# Designing a minibinder against a Cytophagales ferredoxin

The target is a 2Fe-2S ferredoxin from Cytophagales.

Target sequence: MPQIVIENLFNLRINSTSVHRKVIEIIHENGIDWMHACGKKGRCTTCKIILKSGEENLSPPSKPELDFLKQGRLRAGERLACQAELSSGEIVVRVGKFNKFPHIQYSE

Starting binder: GNYPEDEEVDEFLEELQEELEGDDIDRLLKKKEALKIVEKLMKKHGLPVTKRFMRKLERRLPGEEVSANMVVHIVRRVLEEQ

Co-folded model of the target and the binder:
């Protein structure tokens, strides 16, 4: 069962509960708010995750992600949750400082 | 969907994030300066900008300094409410 640990949300562990394998869909189906200003289309970086471990469990970077990396608008170790797919295994991620919501209490 | 207005909104938000980030994707802007950029780009893309819309943005943006990500997120939210 695919698993995501959100390190700076008290190490919350969430699981996929649907056939959708996009990281943002797993996050949202577990009731966790996450930015997606472009509507999950890979046209913005607001759905960014900071990947701490498990890169081998994610799909390769999508073309939008590669373009953002080239532009310096996405950094090494960062992925777009609306583009990255997790079909098996575990990833550990952090919410970026500038992606935090004021209505959510984070552990850091 | 794929309505012309949806594509124009997507193009606007894409350009907005790029403009707000400038040379530093982690920079913070004064709220007032961020709002001027939003208004300018909405006009450029032919999106209706009203005093009511701009006041909603100002109220919802947290703090005196804001990130590009937060601005783009809040702008999307307020646009969806129109």
């Amino acid at each position: 069962m695919p698993q995501i640990v959100i390190e700076n949300l008290f190490n919350l562990r969430i699981n996929s509960t649907s056939v959708h394998r996009k990281v943002i869909e797993i996050i949202h189906e577990n009731g966790i708010d996450w930015m997606h200003a472009c509507g999950k289309k890979g046209r913005c970086t607001t759905c960014k995750i900071i990947l701490k471990s498990g890169e081998e469990n994610l799909s390769p970077p999508s073309k939008p992600e590669l373009d953002f990396l080239k532009q310096g608008r996405l950094r090494a170790g960062e992925r777009l949750a609306c583009q990255a797919e997790l079909s098996s295994g575990e990833i550990v991620v952090r919410v970026g400082k500038f992606n935090k919501f004021p209505h959510i209490q984070y552990s850091e | 969907g794929n309505y012309p207005e949806d594509e124009e909104v997507d193009e606007f938000l894409e350009e907005l994030q790029e403009e707000l980030e400038g040379d530093d994707i982690d920079r913070l802007l004064k709220k007032k300066e961020a709002l001027k950029i939003v208004e300018k780009l909405m006009k450029k893309h032919g999106l209706p900008v009203t005093k009511r819309f701009m006041r909603k943005l100002e109220r919802r943006l947290p703090g005196e300094e804001v990130s590009a990500n937060m601005v783009v997120h809040i702008v999307r939210r307020v646009l969806e409410e129109q």

None of these binders has been made or tested; all structures and binding effects are computed predictions.

## Helix 1 and the target's basic residues

The starting binder is the reference. Its helix 1 forms salt bridges from Asp10 to target Lys41 and Arg43, and from Glu21 to target Arg73. Loop residue Glu64 has no lasting contact, and Arg76 in helix 4 hydrogen-bonds to the target's Ala37 backbone. Is D10L+E21M+E64D+R76H a gain, a loss or neutral for binding?

Result: A predicted loss. His76 keeps the backbone bond, but Leu10 lies against target Cys38 and Met21 only grazes Arg73. Removing these salt bridges together may be the cost.

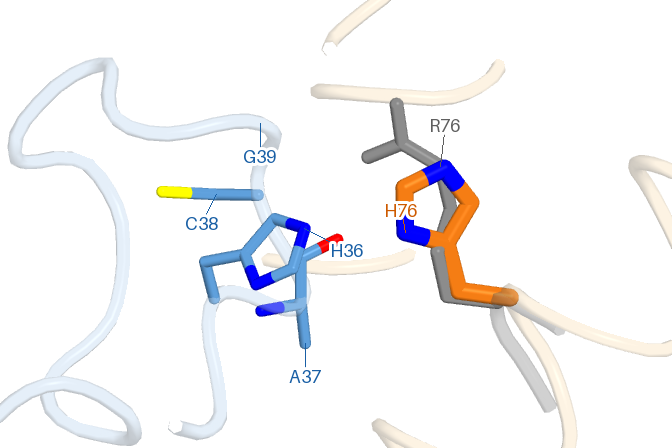
R76H beside target His36, Ala37, Cys38 and Gly39, with the old side chain gray, the new one orange and target residues blue. Each close-up shows one of several predicted models, with close polar atoms joined by dashes; only those that persist from model to model count as bonds in the text.

In helix 1, Glu11 and Leu13 skim target Arg43 and Ala37 respectively, while Gln17 hydrogen-bonds to target Thr45. Loop residue Asp26 pairs with target Arg75 and touches Phe98. How would you describe the impact of E11D+L13N+Q17M+D26E?

Result: Negative, by prediction. Asp11 gains a salt bridge to Arg43 as Asp10 loses its own, and Asn13 bonds to the Ala37 backbone. However, Met17 trades the Thr45 bonds for contact with target Thr46, and Glu26 loses Arg75. These losses probably outweigh the gains.

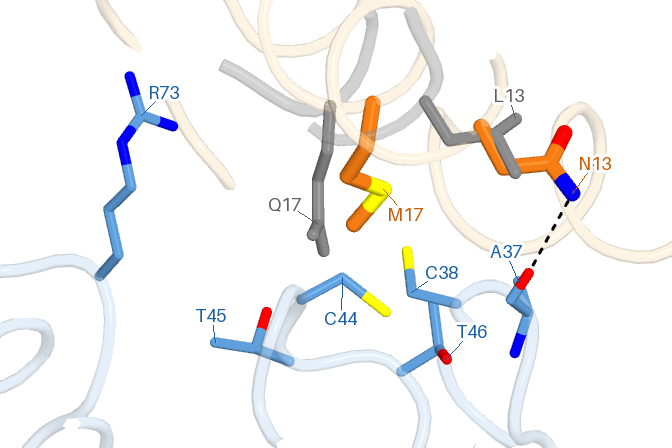
Q17M and L13N near target Ala37, Cys44, Thr45 and Thr46.

Binder Leu13 makes only that glancing contact with target Ala37. Does L13E alone compromise binding?

Result: Yes, severely in the prediction, which yields no reliable complex. The old contact cannot explain so large an effect. Perhaps a carboxylate is costly to bury here, or leucine supports the binder's own fold.

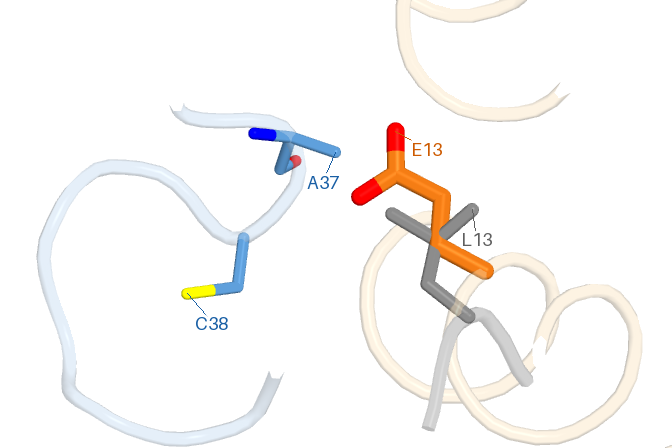
L13E next to target Ala37 and Cys38.

## The loops and the target's Phe98

In the binder's loops, Ile25 rests against target Arg73 and Arg75, and Ser67 touches target Phe98 and bonds to its backbone. In helix 4, Met70 meets target Met35, and Arg76 holds the Ala37 backbone. Will the target be bound less tightly after I25Y+S67A+M70K+R76I?

Result: Yes, far less tightly by prediction, with no dependable placement of the binder. Alanine lacks serine's hydroxyl, and lysine brings charge to a hydrophobic contact; either could contribute.

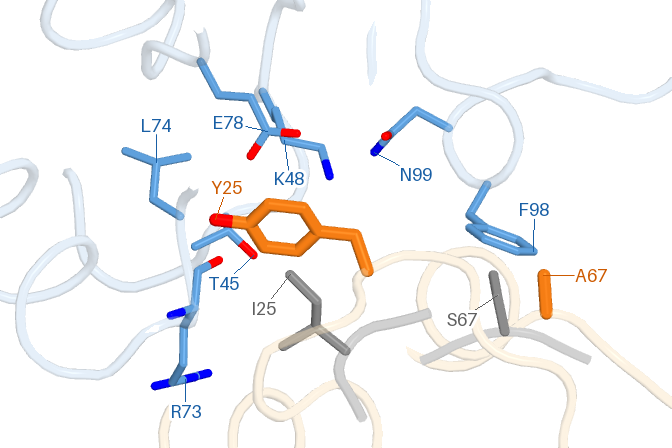
I25Y and S67A, overlaid on the reference pose, near target Arg73, Phe98 and Asn99.

Binder Leu28, also in a loop, leans on target Phe98. How does L28I compare with the reference in affinity?

Result: It is predicted to fall short. Ile28 still meets Phe98, so the contacts give no explanation. Branching closer to the backbone may suit the loop or the aromatic ring less well.

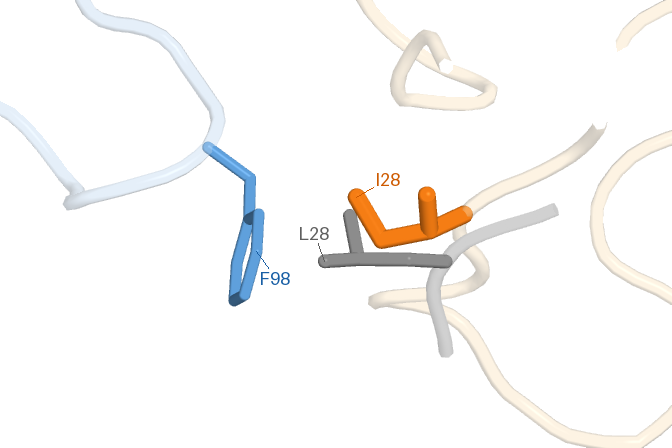
L28I beside target Phe98.

Binder Ile25 lies along target Arg73 and Arg75, and Leu28 along Phe98. Lys56 in helix 3 has no stable target partner, while Asn69 in helix 4 touches target Thr46 and hydrogen-bonds to Asn99. What is the binding consequence of I25P+L28P+K56L+N69A?

Result: Greatly reduced binding is predicted. Pro25 keeps only Arg73, Ala69 keeps only Thr46, and Pro28 leaves Phe98. New salt bridges from binder Asp24 and Asp26 to target Arg75 and Lys48 do not compensate. Losing Leu28 is a plausible cause, since even isoleucine does worse there.

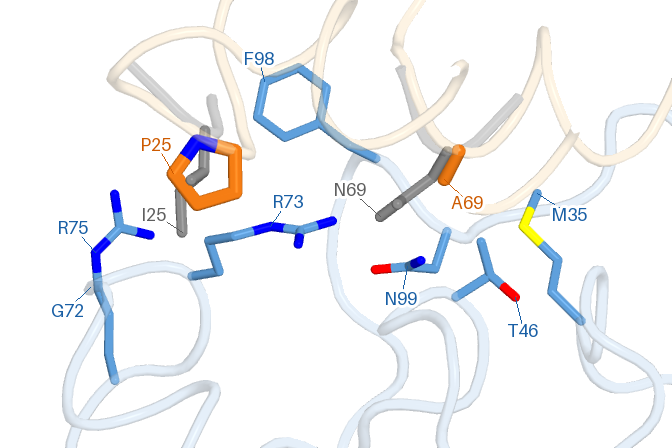
N69A and I25P with target Thr46, Arg73, Arg75 and Asn99.

## Around the target's Arg73 and Ala37

Glu21, in the binder's helix 1, forms a salt bridge with target Arg73. Would you label E21Q a gain, a loss or neutral?

Result: A predicted gain, and this mutant becomes the reference. Gln21 hydrogen-bonds to Arg73. The contacts do not show why this is better, but a neutral amide may keep the polar link while easing repulsion among the binder's many nearby acids.

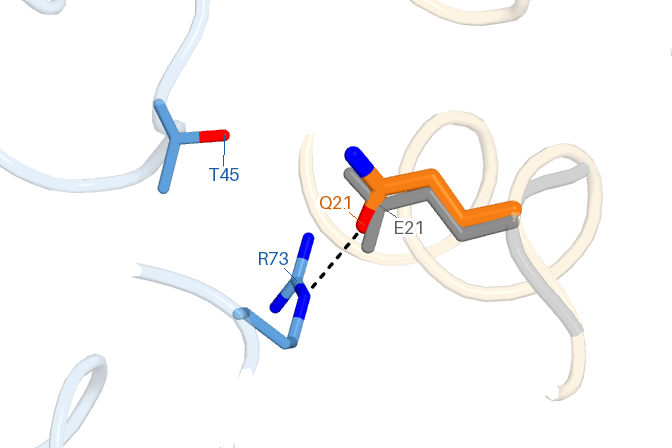
E21Q near target Thr45 and Arg73.

Along helix 4, Asn69 meets target Thr46 and Asn99, Met70 meets Met35, Arg76 bonds to Ala37, and Arg77 brushes Asp33. What impact would you expect from N69T+M70V+R76K+R77E?

Result: Most likely strongly negative, as the model cannot settle on a complex. Threonine and valine both branch near the backbone and may strain the helix, though no single change can be blamed.

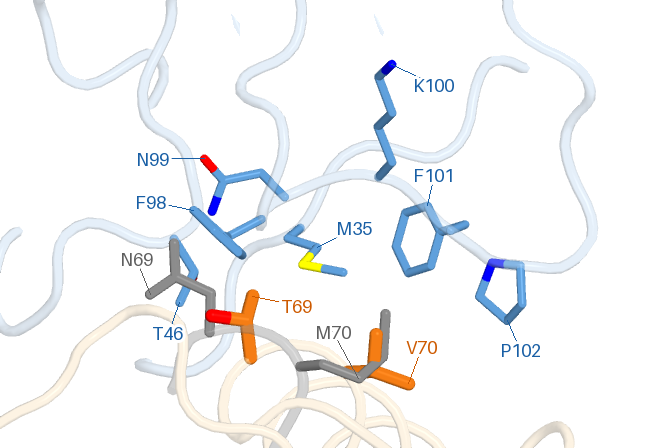
N69T and M70V near target Met35, Thr46, Asn99 and Phe101.

Glu18 in helix 1 and Ile25 in the loop both touch target Arg73, with Ile25 also reaching Arg75. Binder Asn69 and Arg76 bond to target Asn99 and Ala37 respectively. Does E18L+I25M+N69K+R76A compromise binding?

Result: Yes, heavily according to the model, which finds no convincing bound arrangement. One suspect is Lys69, which puts a long, charged side chain where a small, neutral one sat.

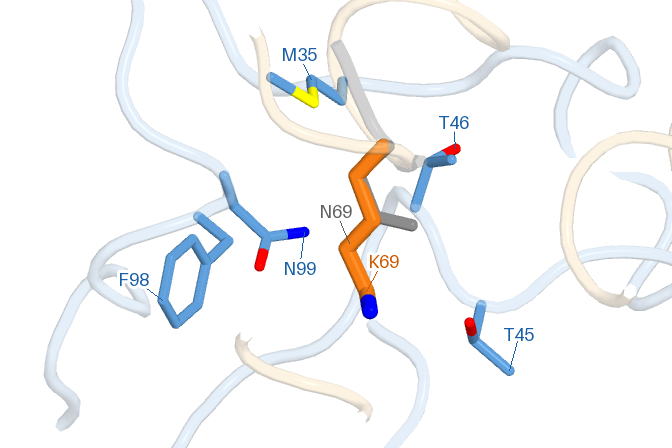
N69K among target Met35, Thr45, Thr46, Phe98 and Asn99.

Binder Asp10 now pairs with target Lys41 and touches Arg43. Gln17 touches target Cys44 and bonds to Thr45 and Arg73, while Val72 and Arg76 in helix 4 flank target Ala37. Will D10A+Q17H+V72K+R76E loosen the hold on the target?

Result: Yes, a much looser hold is predicted, without a trustworthy docking position. Histidine may not reproduce glutamine's hydrogen bonds, and lysine seems ill suited to valine's nonpolar seat.

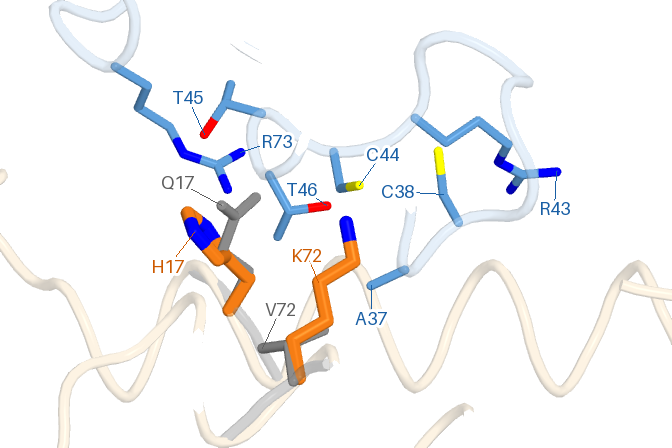
Q17H and V72K, overlaid on the reference pose, near target Ala37, Cys44, Thr45 and Arg73.

Again binder Asp10 meets target Lys41 and Arg43, and Arg76 holds Ala37. In the loop, Ile25 touches target Arg73 and Arg75, and Asp26 meets Arg75 and Phe98. How does D10E+I25E+D26P+R76E compare with the reference?

Result: Its predicted affinity falls short. Glu10 bridges to Lys41 and Arg43, Glu25 takes over Arg75, and Glu76 bonds to the target's Cys38 backbone. Binder Glu18 pairs with Arg73, but Gln21 loses its bond there. Extra salt bridges may be worth little when exposed to water.

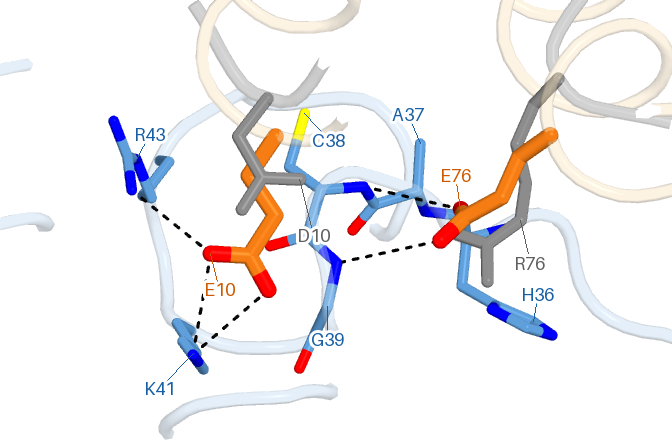
D10E and R76E with target Ala37, Cys38, Lys41 and Arg43.

Binder Asp10, Ile25 and Arg76 have those same partners, and Glu18 lies against target Arg73. How would you summarise the consequence of D10L+E18A+I25P+R76Q?

Result: Enhanced binding is predicted, and all four changes enter the reference. Leu10 nestles against target Cys38, Lys41 and Arg43, Ala18 just grazes Arg73, Pro25 retains both arginines, and Gln76 touches Ala37 without the backbone bond. Binder Asp24 and Asp26 gain salt bridges to target Arg75 and Lys48, and Val72 shifts from Ala37 to Thr46. Better nonpolar packing may help, but D10L and I25P also appear in losing mutants, so the credit belongs to the combination.

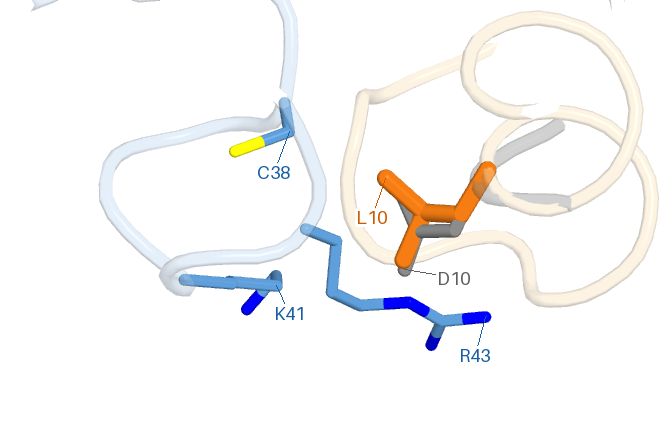
D10L against target Cys38, Lys41 and Arg43.

## Helix 4 and its neighbours

Binder Leu10 now covers target Cys38, Lys41 and Arg43, and Pro25 touches Arg73 and Arg75. In helix 4, Met70 meets target Met35 and Gln76 meets Ala37. Is L10Y+P25R+M70L+Q76N a gain, a loss or neutral?

Result: A predicted loss. Leu70 adds contact with target Phe101 and Pro102, and Asn76 bonds to the Ala37 backbone, but Tyr10 keeps only Cys38. Arg25 pairs with target Glu78 yet crowds the positive Lys48 and Arg75. That repulsion may explain why the salt bridges of binder Asp24 and Asp26 to these residues vanish.

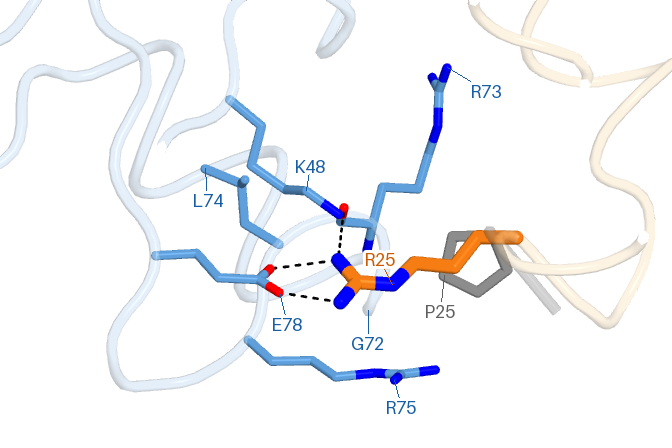
P25R among target Lys48, Arg73, Arg75 and Glu78.

Binder Glu11 and Ala18 lightly touch target Arg43 and Arg73 respectively. Ser67 bonds to the target's Phe98 backbone, and Gln76 rests on Ala37. How would you describe the impact of E11D+A18L+S67T+Q76Y?

Result: Strongly negative in the prediction. Asp11 pairs with Arg43, Leu18 meets Arg73, and Tyr76 spreads over target His36, Ala37 and Gly39. However, Thr67 loses the backbone bond, and binder Asp24 and Pro25 lose their arginine contacts. The added bulk may displace the binder.

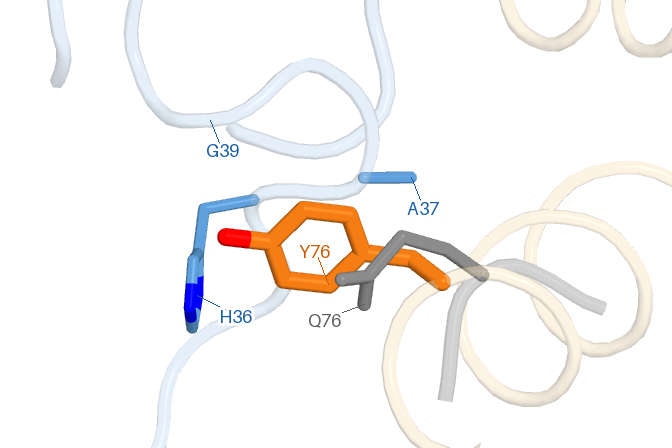
Q76Y beside target His36, Ala37 and Gly39.

Binder Gln17 touches target Cys44 and bonds to Thr45, Ser67 bonds to Phe98, and Asn69 meets Thr46 and Asn99. Lys43, in the binder's helix 2, has no regular target contact. Does Q17D+K43R+S67P+N69K compromise binding?

Result: Yes, badly by prediction. Asp17 keeps the Thr45 bonds and pairs with target Arg73, so the trouble may lie elsewhere. Pro67 loses the Phe98 backbone bond, and Lys69 approaches the like charge of target Lys48. Every mutant that replaces Ser67 or introduces Lys69 fares far worse, though always alongside other changes.

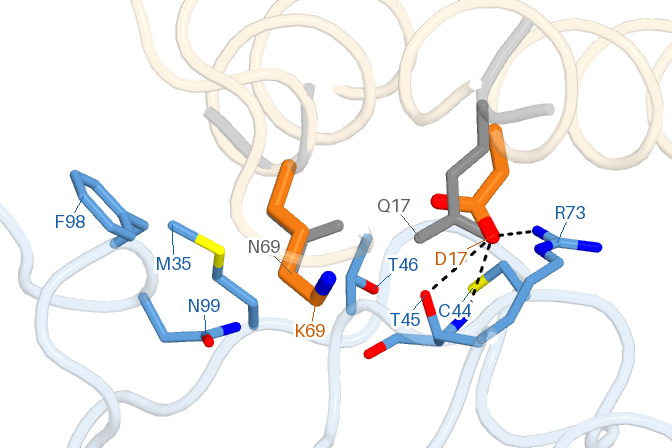
N69K and Q17D near target Thr45, Thr46, Arg73 and Asn99.

## Around the target's Arg43 and Thr45

Along helix 1, Pro4 touches target Gly39, Glu11 skims Arg43, Glu14 forms a salt bridge with Arg43, and Gln21 bonds to Arg73. Will the target be bound less tightly after P4A+E11Q+E14Q+Q21L?

Result: Yes, the predicted binding is far weaker. Ala4 makes only faint contact, Gln14 reduces the salt bridge to a hydrogen bond, and Leu21 touches Arg73 without bonding. The binder's loop also loses its salt bridges to target Arg75 and Lys48. Weakening the polar links to both Arg43 and Arg73 is a likely cause.

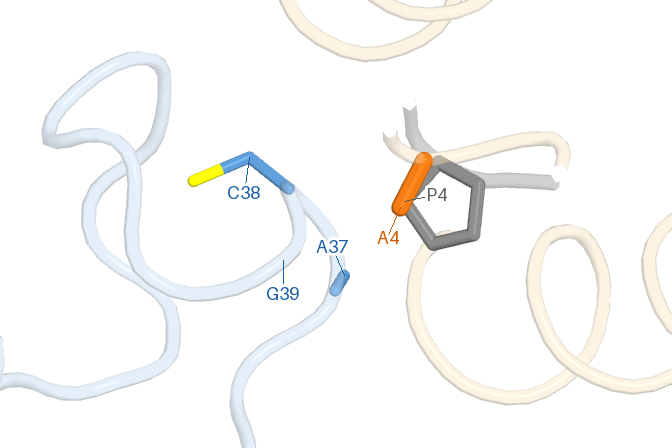
P4A near target Ala37, Cys38 and Gly39.

Binder Glu11 still only skims target Arg43, and Gln17 meets Cys44 and bonds to Thr45. Loop residue Arg27 has no persistent partner, and Asn69 meets target Thr46 and Asn99. Where does E11D+Q17E+R27K+N69A stand against the reference?

Result: It is predicted to outperform the reference, and so replaces it. Asp11 pairs with Arg43, Glu17 keeps the Thr45 bonds while adding a salt bridge to target Arg73, and binder Gln21 gains a bond to Thr45. Ala69 makes only light contact. The richer polar network probably helps, although E11D and N69A also occur in losing mutants and no change is isolated.

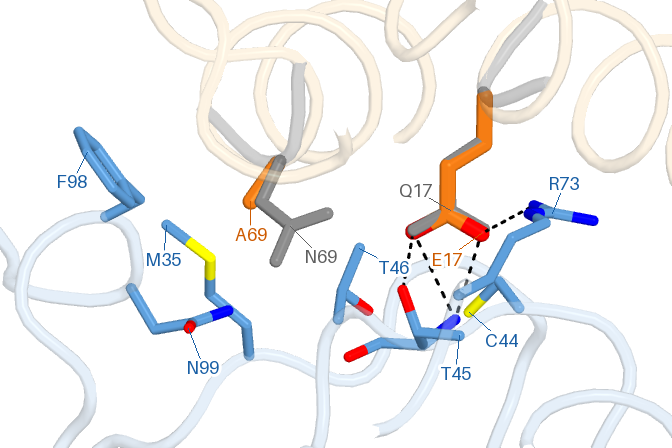
Q17E and N69A with target Cys44, Thr45, Arg73 and Asn99.

Glu7, early in the binder's helix 1, also forms a salt bridge with target Arg43. What is the binding consequence of E7Q?

Result: Predicted binding is essentially unaltered, and the reference stays. Gln7 merely brushes Arg43, but binder Asp11 and Glu14 still pair with it, which probably makes Glu7 dispensable.

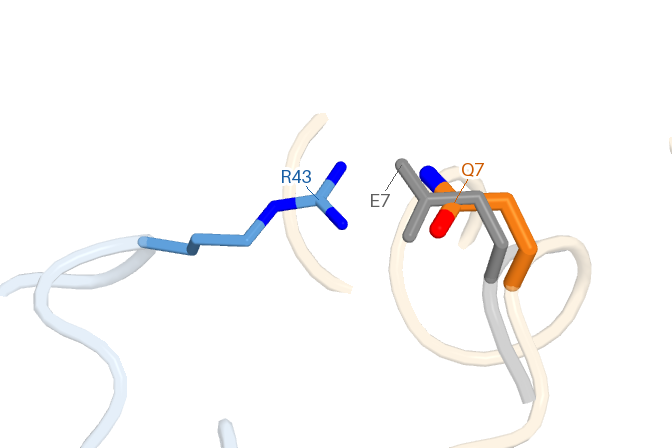
E7Q beside target Arg43.

Arg77, in the binder's helix 4, grazes target Asp33 and His36. Is R77E a gain, a loss or neutral?

Result: Neutral in the prediction, so the change is not kept. Glu77 makes no lasting contact, suggesting that this position is too peripheral for its charge to matter much.

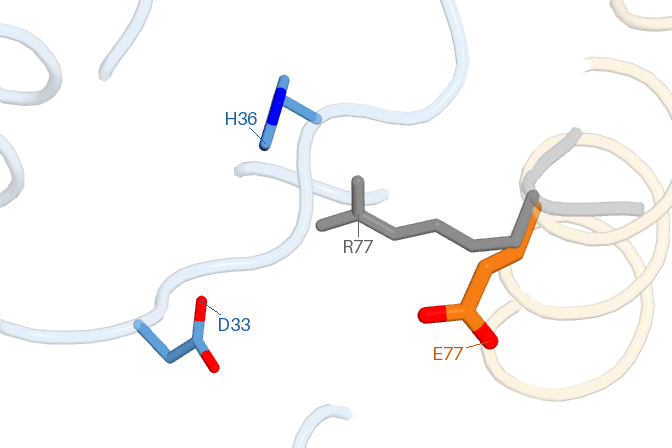
R77E near target Asp33 and His36.

## What the target wants from a binder

The best design combines E21Q, D10L+E18A+I25P+R76Q and E11D+Q17E+R27K+N69A. It is predicted to bind far better than the starting binder, with a confidently modelled interface.

Final binder: GNYPEDEEVLDFLEELEAELQGDDPDKLLKKKEALKIVEKLMKKHGLPVTKRFMRKLERRLPGEEVSAAMVVHIVQRVLEEQ

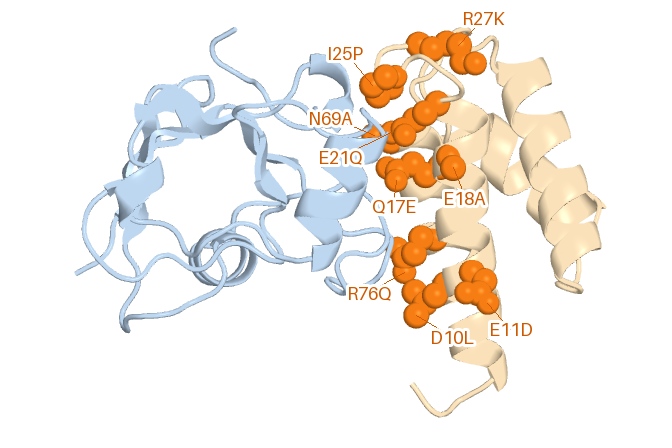
The whole final complex, with the target pale blue, the binder pale orange and side chains that differ from the start as orange spheres.

On the binder's helix 1, the predictions favor acids at 11 and 14 for target Arg43, glutamate at 17 and a neutral amide at 21 for Thr45 and Arg73, and leucine at 10 against Cys38 and Lys41. In the loops, they favor Asp26 for target Arg75, with Leu28 and the hydrogen-bonding Ser67 at Phe98. On helix 4, the favored design sets Met70 and His73 against target Met35, Val72 against Thr46 and Gln76 against Ala37, with a small residue at 69. Binder positions 7 and 77 tolerate the changes tried.

The predictions disfavor glutamate at binder position 13 and isoleucine at 28, each tested alone. Combined changes also argue against positive charge at 25 or 69, lysine at 70 or 72, and replacing Ser67. More salt bridges do not by themselves mean tighter predicted binding.